Biochemist: The target is a transposase from the Terrabacteria group, possibly just one domain of it: MGKRLNEETRLQIVKEALAGIKVGVLARMYTIHPETIRGWIREHRDEITPDEIPLADEHVQELQRLQEVESRYEKAVKVLGEKELEIEILRELLKKKNPAYLKPTK

The starting binder is a nanobody, numbered sequentially along its chain: QVQLVESGGGLVQAGGSLRLSCAASGFTYDPPVMAWYRQAPGKEREWVAAIYVEVDYIKYADSVKGRFTISRDNAKNTVYLQMNSLKPEDTAVYYCYVLSLRRYWGQGTQVTVSA

Computed backbone of the complex, before any changes:
Amino acid sequence: MGKRLNEETRLQIVKEALAGIKVGVLARMYTIHPETIRGWIREHRDEITPDEIPLADEHVQELQRLQEVESRYEKAVKVLGEKELEIEILRELLKKKNPAYLKPTK
Amino acid sequence: QVQLVESGGGLVQAGGSLRLSCAASGFTYDPPVMAWYRQAPGKEREWVAAIYVEVDYIKYADSVKGRFTISRDNAKNTVYLQMNSLKPEDTAVYYCYVLSLRRYWGQGTQVTVSA
């Protein structure tokens, strides 16, 4: 369950989705369940023409930047996972060469 | 640099068909909104059809529903407007519109429908 928002704010979020901001980004930014936003999109998309979509607005540009930051975060988490696997491989190699390294460090 | 190259306009008899094309290039991101507008002499520019790419939705103005079809070639970033059953009131300059980080307009192509 998300926050209740007035009609103006819901329409703004739909316009941001039509402008290309992914629903997942909007859900996290506004703390609203993605399915709620998808429901608003279905309800309002036929009411909005392209000239009603805000553009060159600092708010929309910031949402696009946050979408890019989230993409970088997802990439960084992947790299961390790869590094963690690399550490486990090195520990296995040390375990075979020097059994004293078998002690847990955590 | 962004370029919108329109083609397909011309003179056609009422009841005829035309297909407009707009090749969009120079965009850093795939444009999320692609549309057609038109402007008849002495009237304000009006939207005709739009594709909202991220939400996979197409919207038509009531005056053209069932007669016009907007489509997109994903491989070429080209948007089309198939105009069937043309009427004299469809006479206008048709503009390609792309929304990305900015609003981009084509130079327009004349469509003239004779009685």
């Amino acid at each position: 369950m998300g926050k209740r928002l007035n009609e103006e704010t819901r329409l703004q979020i739909v316009k941001e989705a039509l402008a290309g901001i992914k629903v997942g980004v909007l859900a996290r930014m506004y703390t609203i369940h993605p399915e709620t936003i998808r429901g608003w999109i279905r309800e309002h998309r036929d009411e909005i023409t392209p000239d009603e979509i805000p553009l060159a607005d600092e708010h929309v540009q910031e949402l696009q930047r946050l979408q890019e930051v989230e993409s970088r975060y997802e990439k960084a988490v992947k790299v961390l996972g790869e590094k963690e696997l690399e550490i486990e491989i090195l520990r296995e190699l040390l375990k075979k060469k020097n059994p004293a390294y078998l002690k847990p460090t955590k | 640099q962004v370029q919108l190259v329109e083609s397909g306009g011309g003179l056609v008899q009422a009841g005829g068909s035309l297909r407009l094309s707009c090749a969009a290039s120079g965009f850093t991101y795939d444009p999320p909104v692609m549309a057609w507008y038109r402007q008849a002499p002495g009237k304000e520019r009006e939207w005709v059809a739009a594709i909202y790419v991220e939400v996979d939705y197409i919207k038509y103005a009531d005056s053209v529903k069932g007669r016009f079809t907007i489509s997109r070639d994903n491989a070429k970033n080209t948007v089309y407007l198939q105009m069937n059953s043309l009427k004299p009131e469809d006479t206008a300059v048709y503009y390609c519109y792309v929304l990305s980080l900015r609003r981009y307009w084509g130079q327009g192509t004349q469509v003239t429908v004779s009685a």

Where is the site?

Structural biologist: It spans the target's residues A17 to K22, I41, a stretch from R45 to A56, and a helical patch around Q64 and E68. Every structure and binding call here is computed, not measured. Each step makes one or more swaps in the current lead, initially the starting nanobody, and is compared with it.

Biochemist: In the binder's CDR3, L101 rests against the target's Q64. Describe the predicted binding consequence of L101R.

Structural biologist: Improvement, so this becomes the current lead. The arginine only grazes the target's L55 and Q64, while the binder's framework Y37 gains a hydrogen bond to the target's D51 side chain. A positive charge may suit this acid-rich region, but the contacts don't settle the cause.

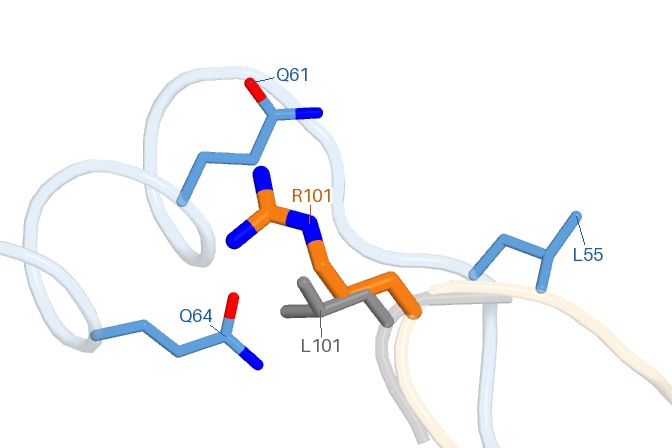
L101R beside the target's L55, Q61 and Q64, with the old side chain gray, the new one orange and target residues blue. In every panel, a dashed line is a polar contact in that particular model; a bond that most other predictions lack is treated as absent in the text.

Biochemist: The binder's Y57, in CDR2, lies against the target's R45 and D46 and hydrogen-bonds to D46. Verdict on Y57D?

Structural biologist: Strongly detrimental in the prediction, with no reliable bound arrangement. Aspartate removes the ring and probably puts a negative charge beside the target's acidic D46.

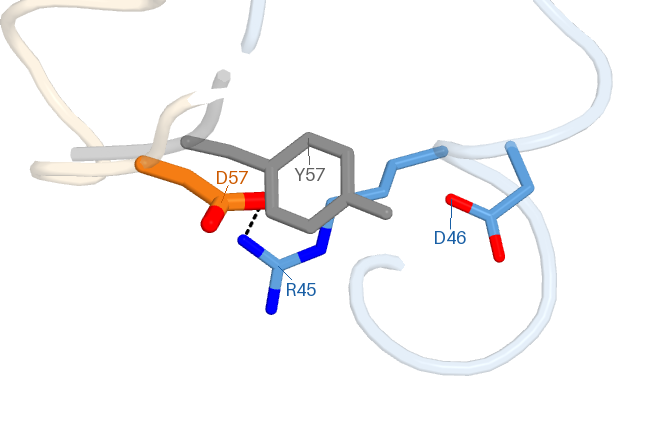
Y57D with the target's R45 and D46.

Biochemist: Y29, in the binder's CDR1, leans on the target's E68. Give me a call on Y29K: keep, cut, or indifferent?

Structural biologist: Indifferent; predicted binding is flat, and the tyrosine stays. Lysine forms a salt bridge with that glutamate, but exposed charge pairs often gain little over contact with water.

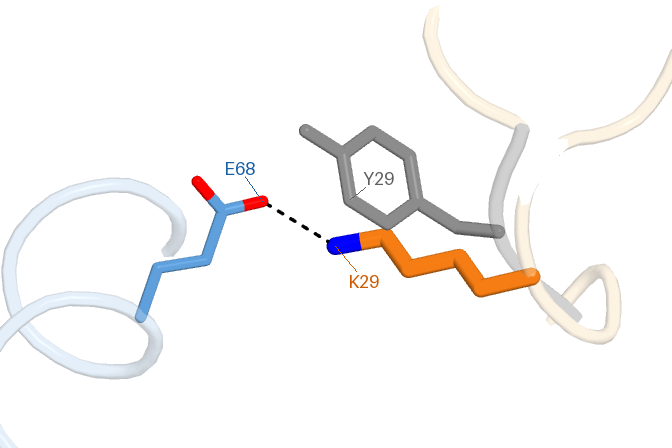
Y29K with the target's E68.

Biochemist: Would Y29S, at that same contact with the target's E68, bind less well than the current lead?

Structural biologist: No, it is expected to bind about as well. Serine makes no lasting contact, so this position seems to contribute little. The lead is unchanged.

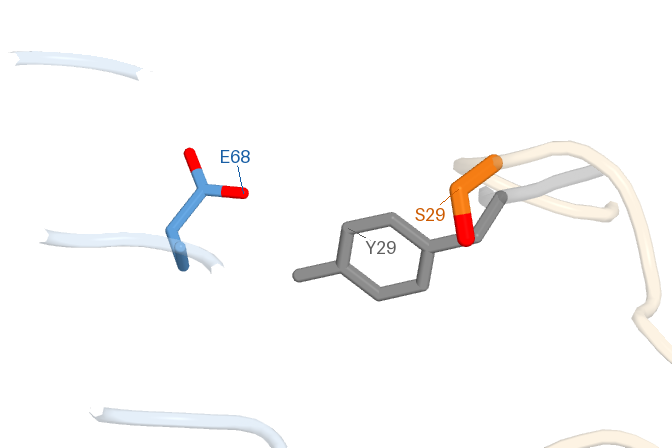
Y29S with the target's E68.

Biochemist: In CDR2, the binder's Y52 touches the target's L18 and I53 and hydrogen-bonds to the I48 backbone. The binder's K59 touches the target's I48 and holds D46 by a salt bridge and a backbone hydrogen bond. Would Y52P with K59R count as affinity-maturing?

Structural biologist: No, predicted affinity erodes sharply, and the model cannot place the binder convincingly. Arginine keeps the charge, whereas proline removes the aromatic ring and constrains the backbone. I suspect the proline, but this step can't separate them.

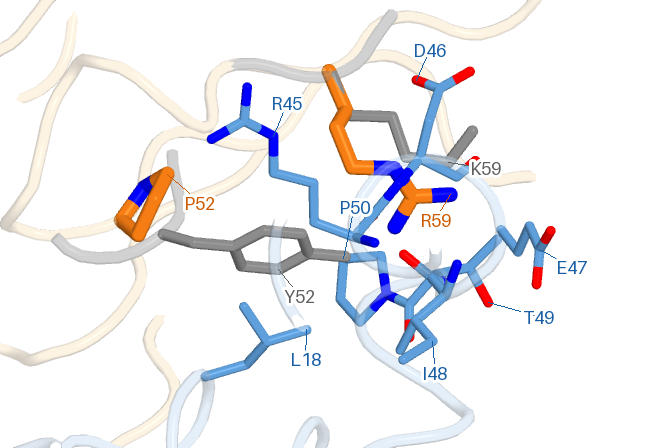
Y52P and K59R laid onto the earlier design's pose, near the target's L18, D46 and I48.

Biochemist: The binder's L99, in CDR3, contacts the target's I53. A verdict on the predicted effect of L99H?

Structural biologist: None. Histidine touches the target's I53 and L55 and hydrogen-bonds to the P54 backbone. Contacts lost elsewhere may offset that, and the lead keeps its leucine.

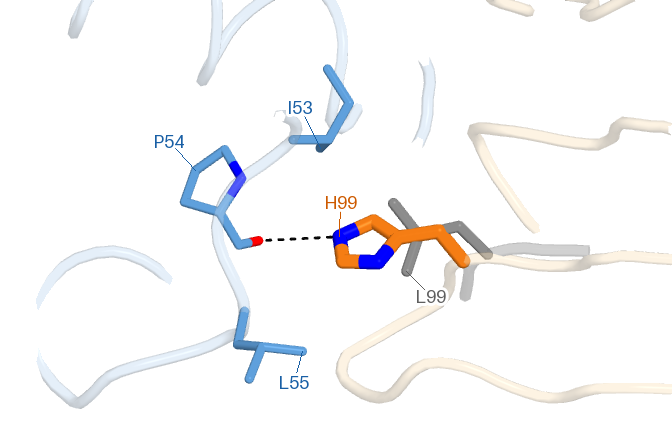
L99H with the target's I53, P54 and L55.

Biochemist: The binder's V33, in CDR1, just brushes the target's L18, P50 and I53, while K59 pairs with the target's D46. Verdict on V33Y plus K59Y?

Structural biologist: Predicted to be severely detrimental, with no trustworthy pose. A tyrosine at 33 may be too bulky, and one at 59 cannot form the salt bridge. Either could be responsible.

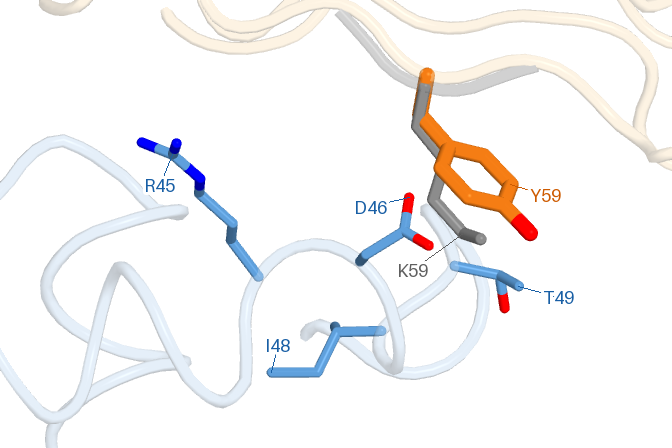
K59Y laid onto the earlier design's pose, near the target's R45, D46, I48 and T49.

Biochemist: The binder's V55, in CDR2, nestles against the target's A17, L18 and I41, and Y52 also meets that L18. Keep, cut, or indifferent on Y52N with V55G?

Structural biologist: Cut; modelled binding gets much worse, and no dependable complex emerges. Both swaps strip nonpolar surface from the same hydrophobic patch, a likely cause, though their shares are unknown.

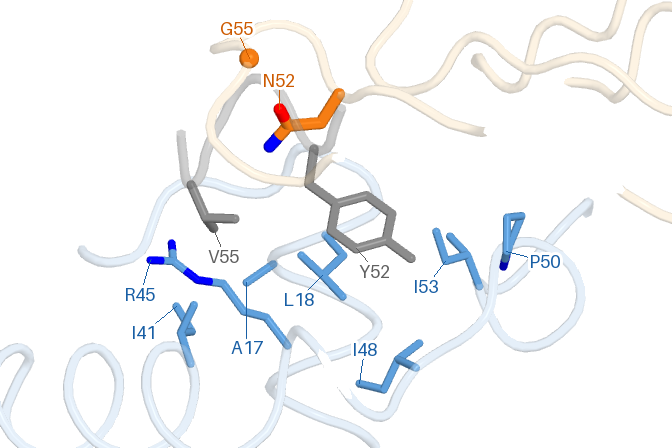
Y52N and V55G with the target's A17, L18, I41 and I48.

Biochemist: In CDR1, the binder's P32 sits on the target's A19 and G20, and V33 has only its glancing contacts. Would P32N with V33I bind less well than the current lead?

Structural biologist: No, it is predicted to bind better, and both swaps carry forward. Asparagine keeps the proline's contacts, and isoleucine now packs against the target's I53, which the binder's Y52 and L99 let go. The extra carbon may fill a gap, but neither swap is tested alone.

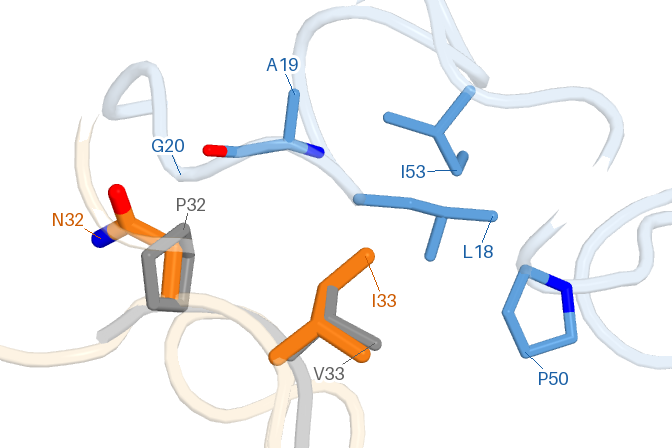
P32N and V33I with the target's L18, A19, G20, P50 and I53.

Biochemist: The binder's Y52 still touches the target's L18 and bonds to the I48 backbone. Would Y52A mature affinity?

Structural biologist: No, computed affinity falls steeply, leaving no credible pose. As a lone swap, it shows that this side chain matters. Alanine probably leaves a hollow beside the target's L18.

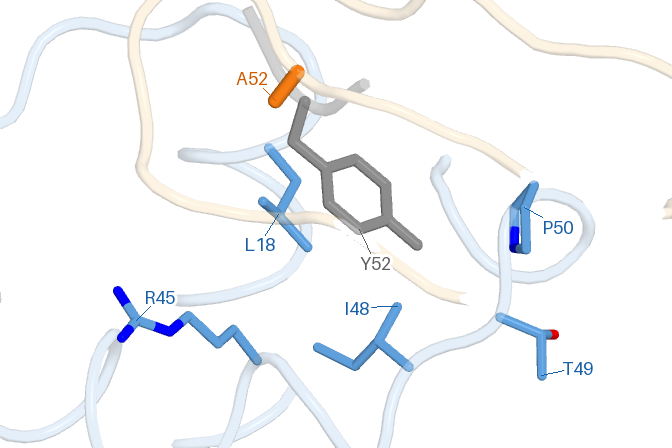
Y52A with the target's L18, I48 and P50.

Biochemist: The binder's D30 and M34, in CDR1, have no consistent contact with the target. What is the predicted consequence of D30P with M34L?

Structural biologist: None. The new residues don't engage the target either, which probably explains it. Neither is adopted.

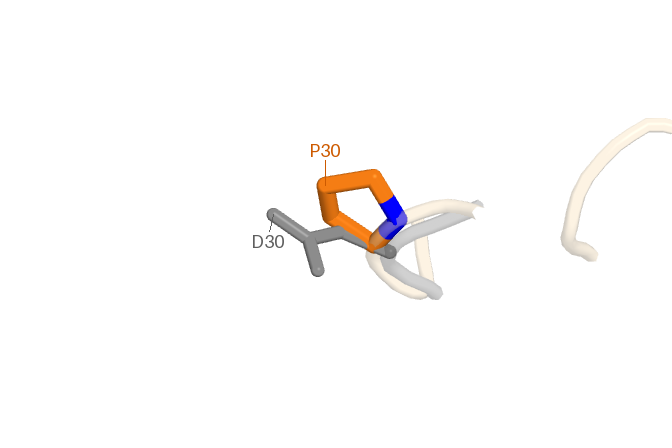
D30P, with no target residue close enough to draw.

Biochemist: The binder's L99 now rests on the target's L55. Verdict on L99T?

Structural biologist: Beneficial, by the prediction, and it joins the current lead. Threonine keeps that same contact, so the contacts don't explain the gain. A smaller, branched side chain might sit more comfortably here.

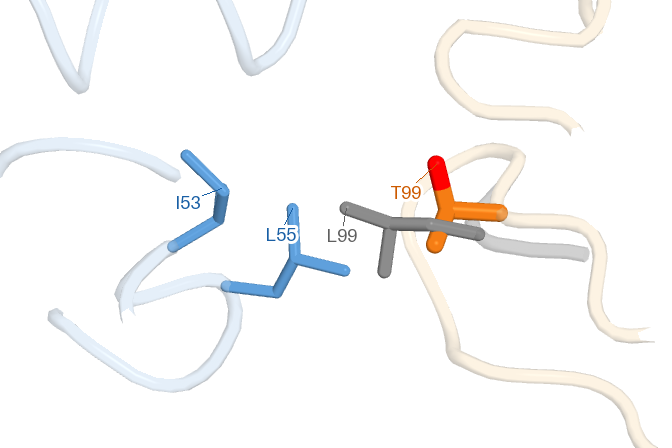
L99T with the target's I53 and L55.

Biochemist: Back to the binder's Y57, which lies on the target's R45 and D46 and hydrogen-bonds to D46. Your call on Y57W?

Structural biologist: Cut; predicted binding worsens. Tryptophan still covers both residues but loses the hydrogen bond, and the binder's K59 loses its salt bridge to the target's D46. A ring seems to preserve the docking where aspartate could not, but tyrosine appears to fit the polar network better.

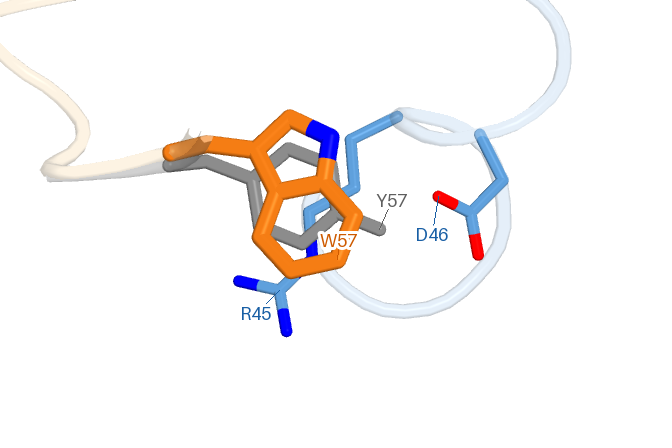
Y57W with the target's R45 and D46.

Biochemist: The binder's I33 packs against the target's I53. Would I33G bind less well than the current lead?

Structural biologist: Yes, far less well in the model, which finds no convincing way to dock it. Glycine removes the hydrophobic contact and may also loosen CDR1.

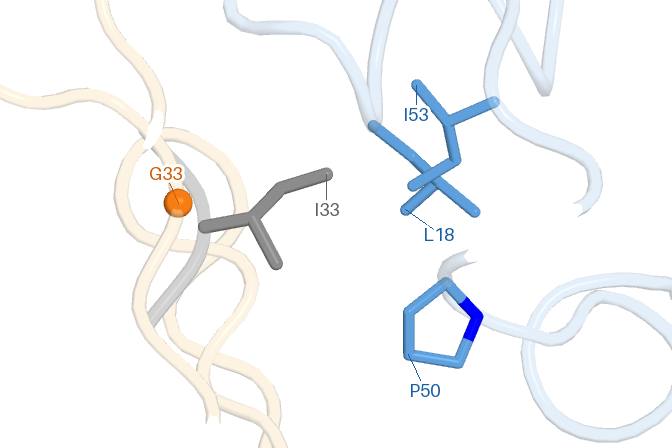
I33G with the target's L18, P50 and I53.

Biochemist: Would Y52H be affinity-maturing, given that the binder's tyrosine meets the target's L18 and the I48 backbone?

Structural biologist: No, it erodes predicted affinity, though less than alanine does. Histidine still touches the target's L18 and hydrogen-bonds to that residue's backbone instead of I48's. Its smaller, more polar ring is probably a poorer match for this greasy surface.

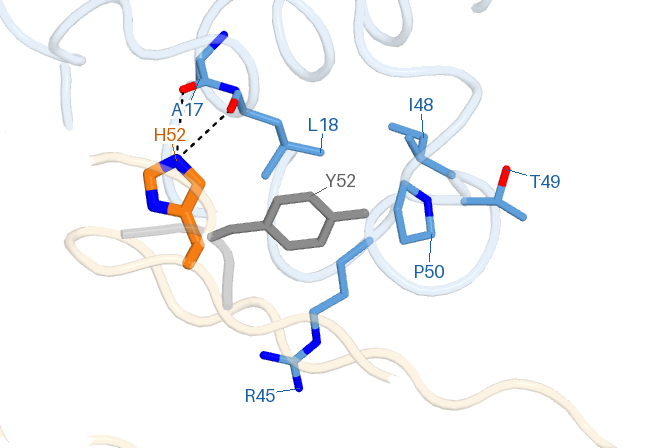
Y52H with the target's A17, L18 and I48.

Biochemist: The binder's A50, in CDR2, sits against the target's P50, and the binder's R101 now packs on the target's Q64. A verdict on the predicted result of A50M with R101N?

Structural biologist: Decline, and a large one. The binder shifts position. Methionine still touches the target's P50, and residue 101 makes a backbone hydrogen bond with the target's Q67, but the binder's I33 loses the target's I53 and Y37 loses its bond to the target's D51. Methionine may wedge the surfaces apart, though the asparagine could share the blame.

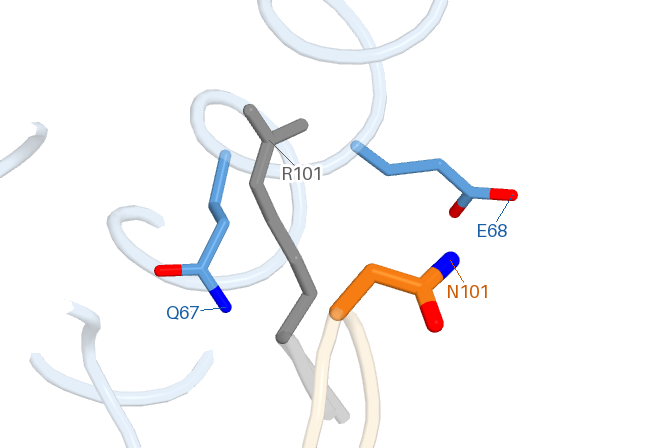
R101N, with the old binder laid onto the new pose, beside the target's Q67 and E68.

Biochemist: The binder's R102, in CDR3, only skims the target's L55. Verdict on R102I?

Structural biologist: Neutral, as predicted binding goes. Isoleucine is just as marginal, so its hydrophobic surface apparently finds little to cover. The arginine stays.

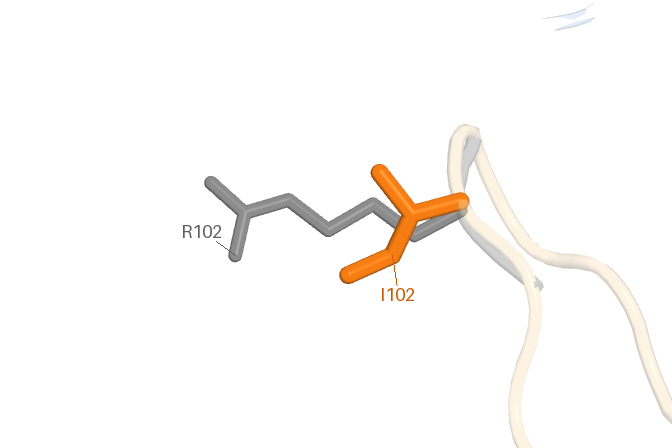
R102I, with no target residue near enough to show.

Biochemist: The binder's V55 fits against the target's A17, L18 and I41. Keep, cut, or indifferent on V55W?

Structural biologist: Cut; expected binding worsens greatly. Tryptophan reaches the target's V23 and I41 but leaves A17 and L18. The binder's E54 stops packing on the target's G20 and K22, and K59 loses its salt bridge. The ring is probably too big for this niche and disturbs the rest of CDR2.

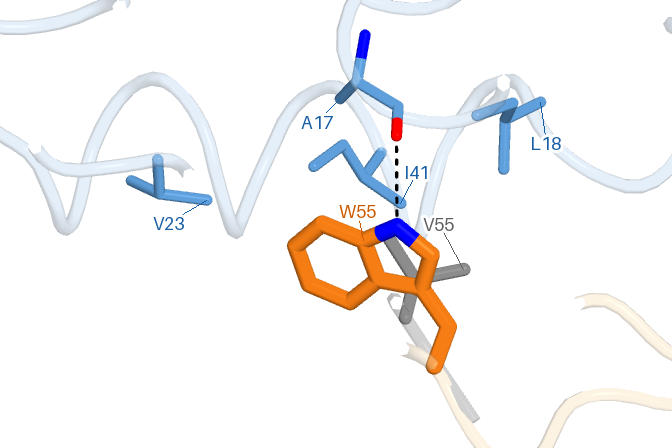
V55W with the target's A17, L18, V23 and I41.

Biochemist: Take the binder's Y52 again, on the target's L18 and bonded to the I48 backbone. Would Y52F bind less well than the current lead?

Structural biologist: No, about as well in the prediction, so tyrosine stays. Phenylalanine gives up the hydrogen bond but packs against the target's L18, P50 and I53. Set beside alanine and histidine, this suggests that a large hydrophobic ring matters more than the hydroxyl.

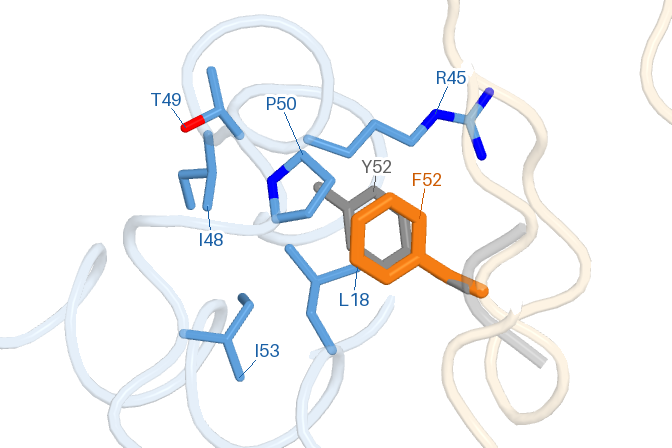
Y52F with the target's L18, I48, P50 and I53.

Biochemist: Which design is best overall?

Structural biologist: The one carrying P32N, V33I, L99T and L101R. It is predicted to bind far better than the start, with moderate confidence in the modelled interface.

Its sequence is: QVQLVESGGGLVQAGGSLRLSCAASGFTYDPNIMAWYRQAPGKEREWVAAIYVEVDYIKYADSVKGRFTISRDNAKNTVYLQMNSLKPEDTAVYYCYVTSRRRYWGQGTQVTVSA

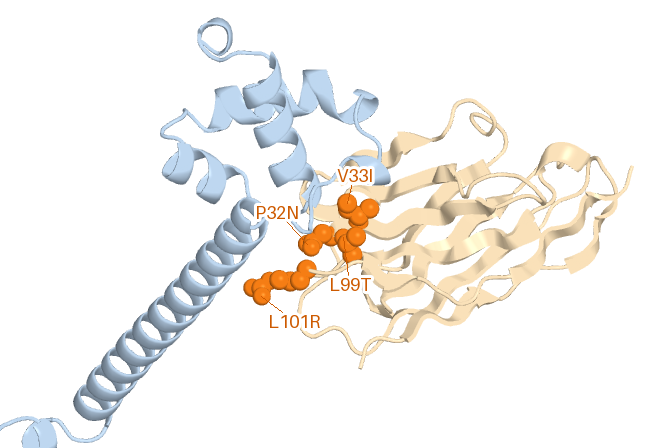
The whole final complex, with the target pale blue, the binder pale orange and side chains that differ from the start as orange spheres.

Biochemist: So what does this target want from a binder?

Structural biologist: The predictions favor a closely fitted CDR2. That means tyrosine or phenylalanine at 52 against the target's L18, a compact hydrophobe like valine at 55 by the target's A17 and I41, and tyrosine at 57 on the target's R45 and D46. They also favor isoleucine at 33 against the target's I53, introduced together with asparagine at 32, plus threonine at 99 and arginine at 101.

The binder's K59 and E54 form salt bridges with the target's D46 and K22, respectively. Its Y37 bonds to the target's D51, and its W47 and A50 cover the target's P50. None of these is tested alone, so keeping them is simply prudent.

The predictions argue against a small or polar residue at the binder's 52, glycine at 33, tryptophan at 55 or 57, and an acid facing the target's D46. Swaps at the binder's 29, 30, 34 and 102 make little difference, and an added salt bridge or hydrogen bond does not by itself improve predicted binding.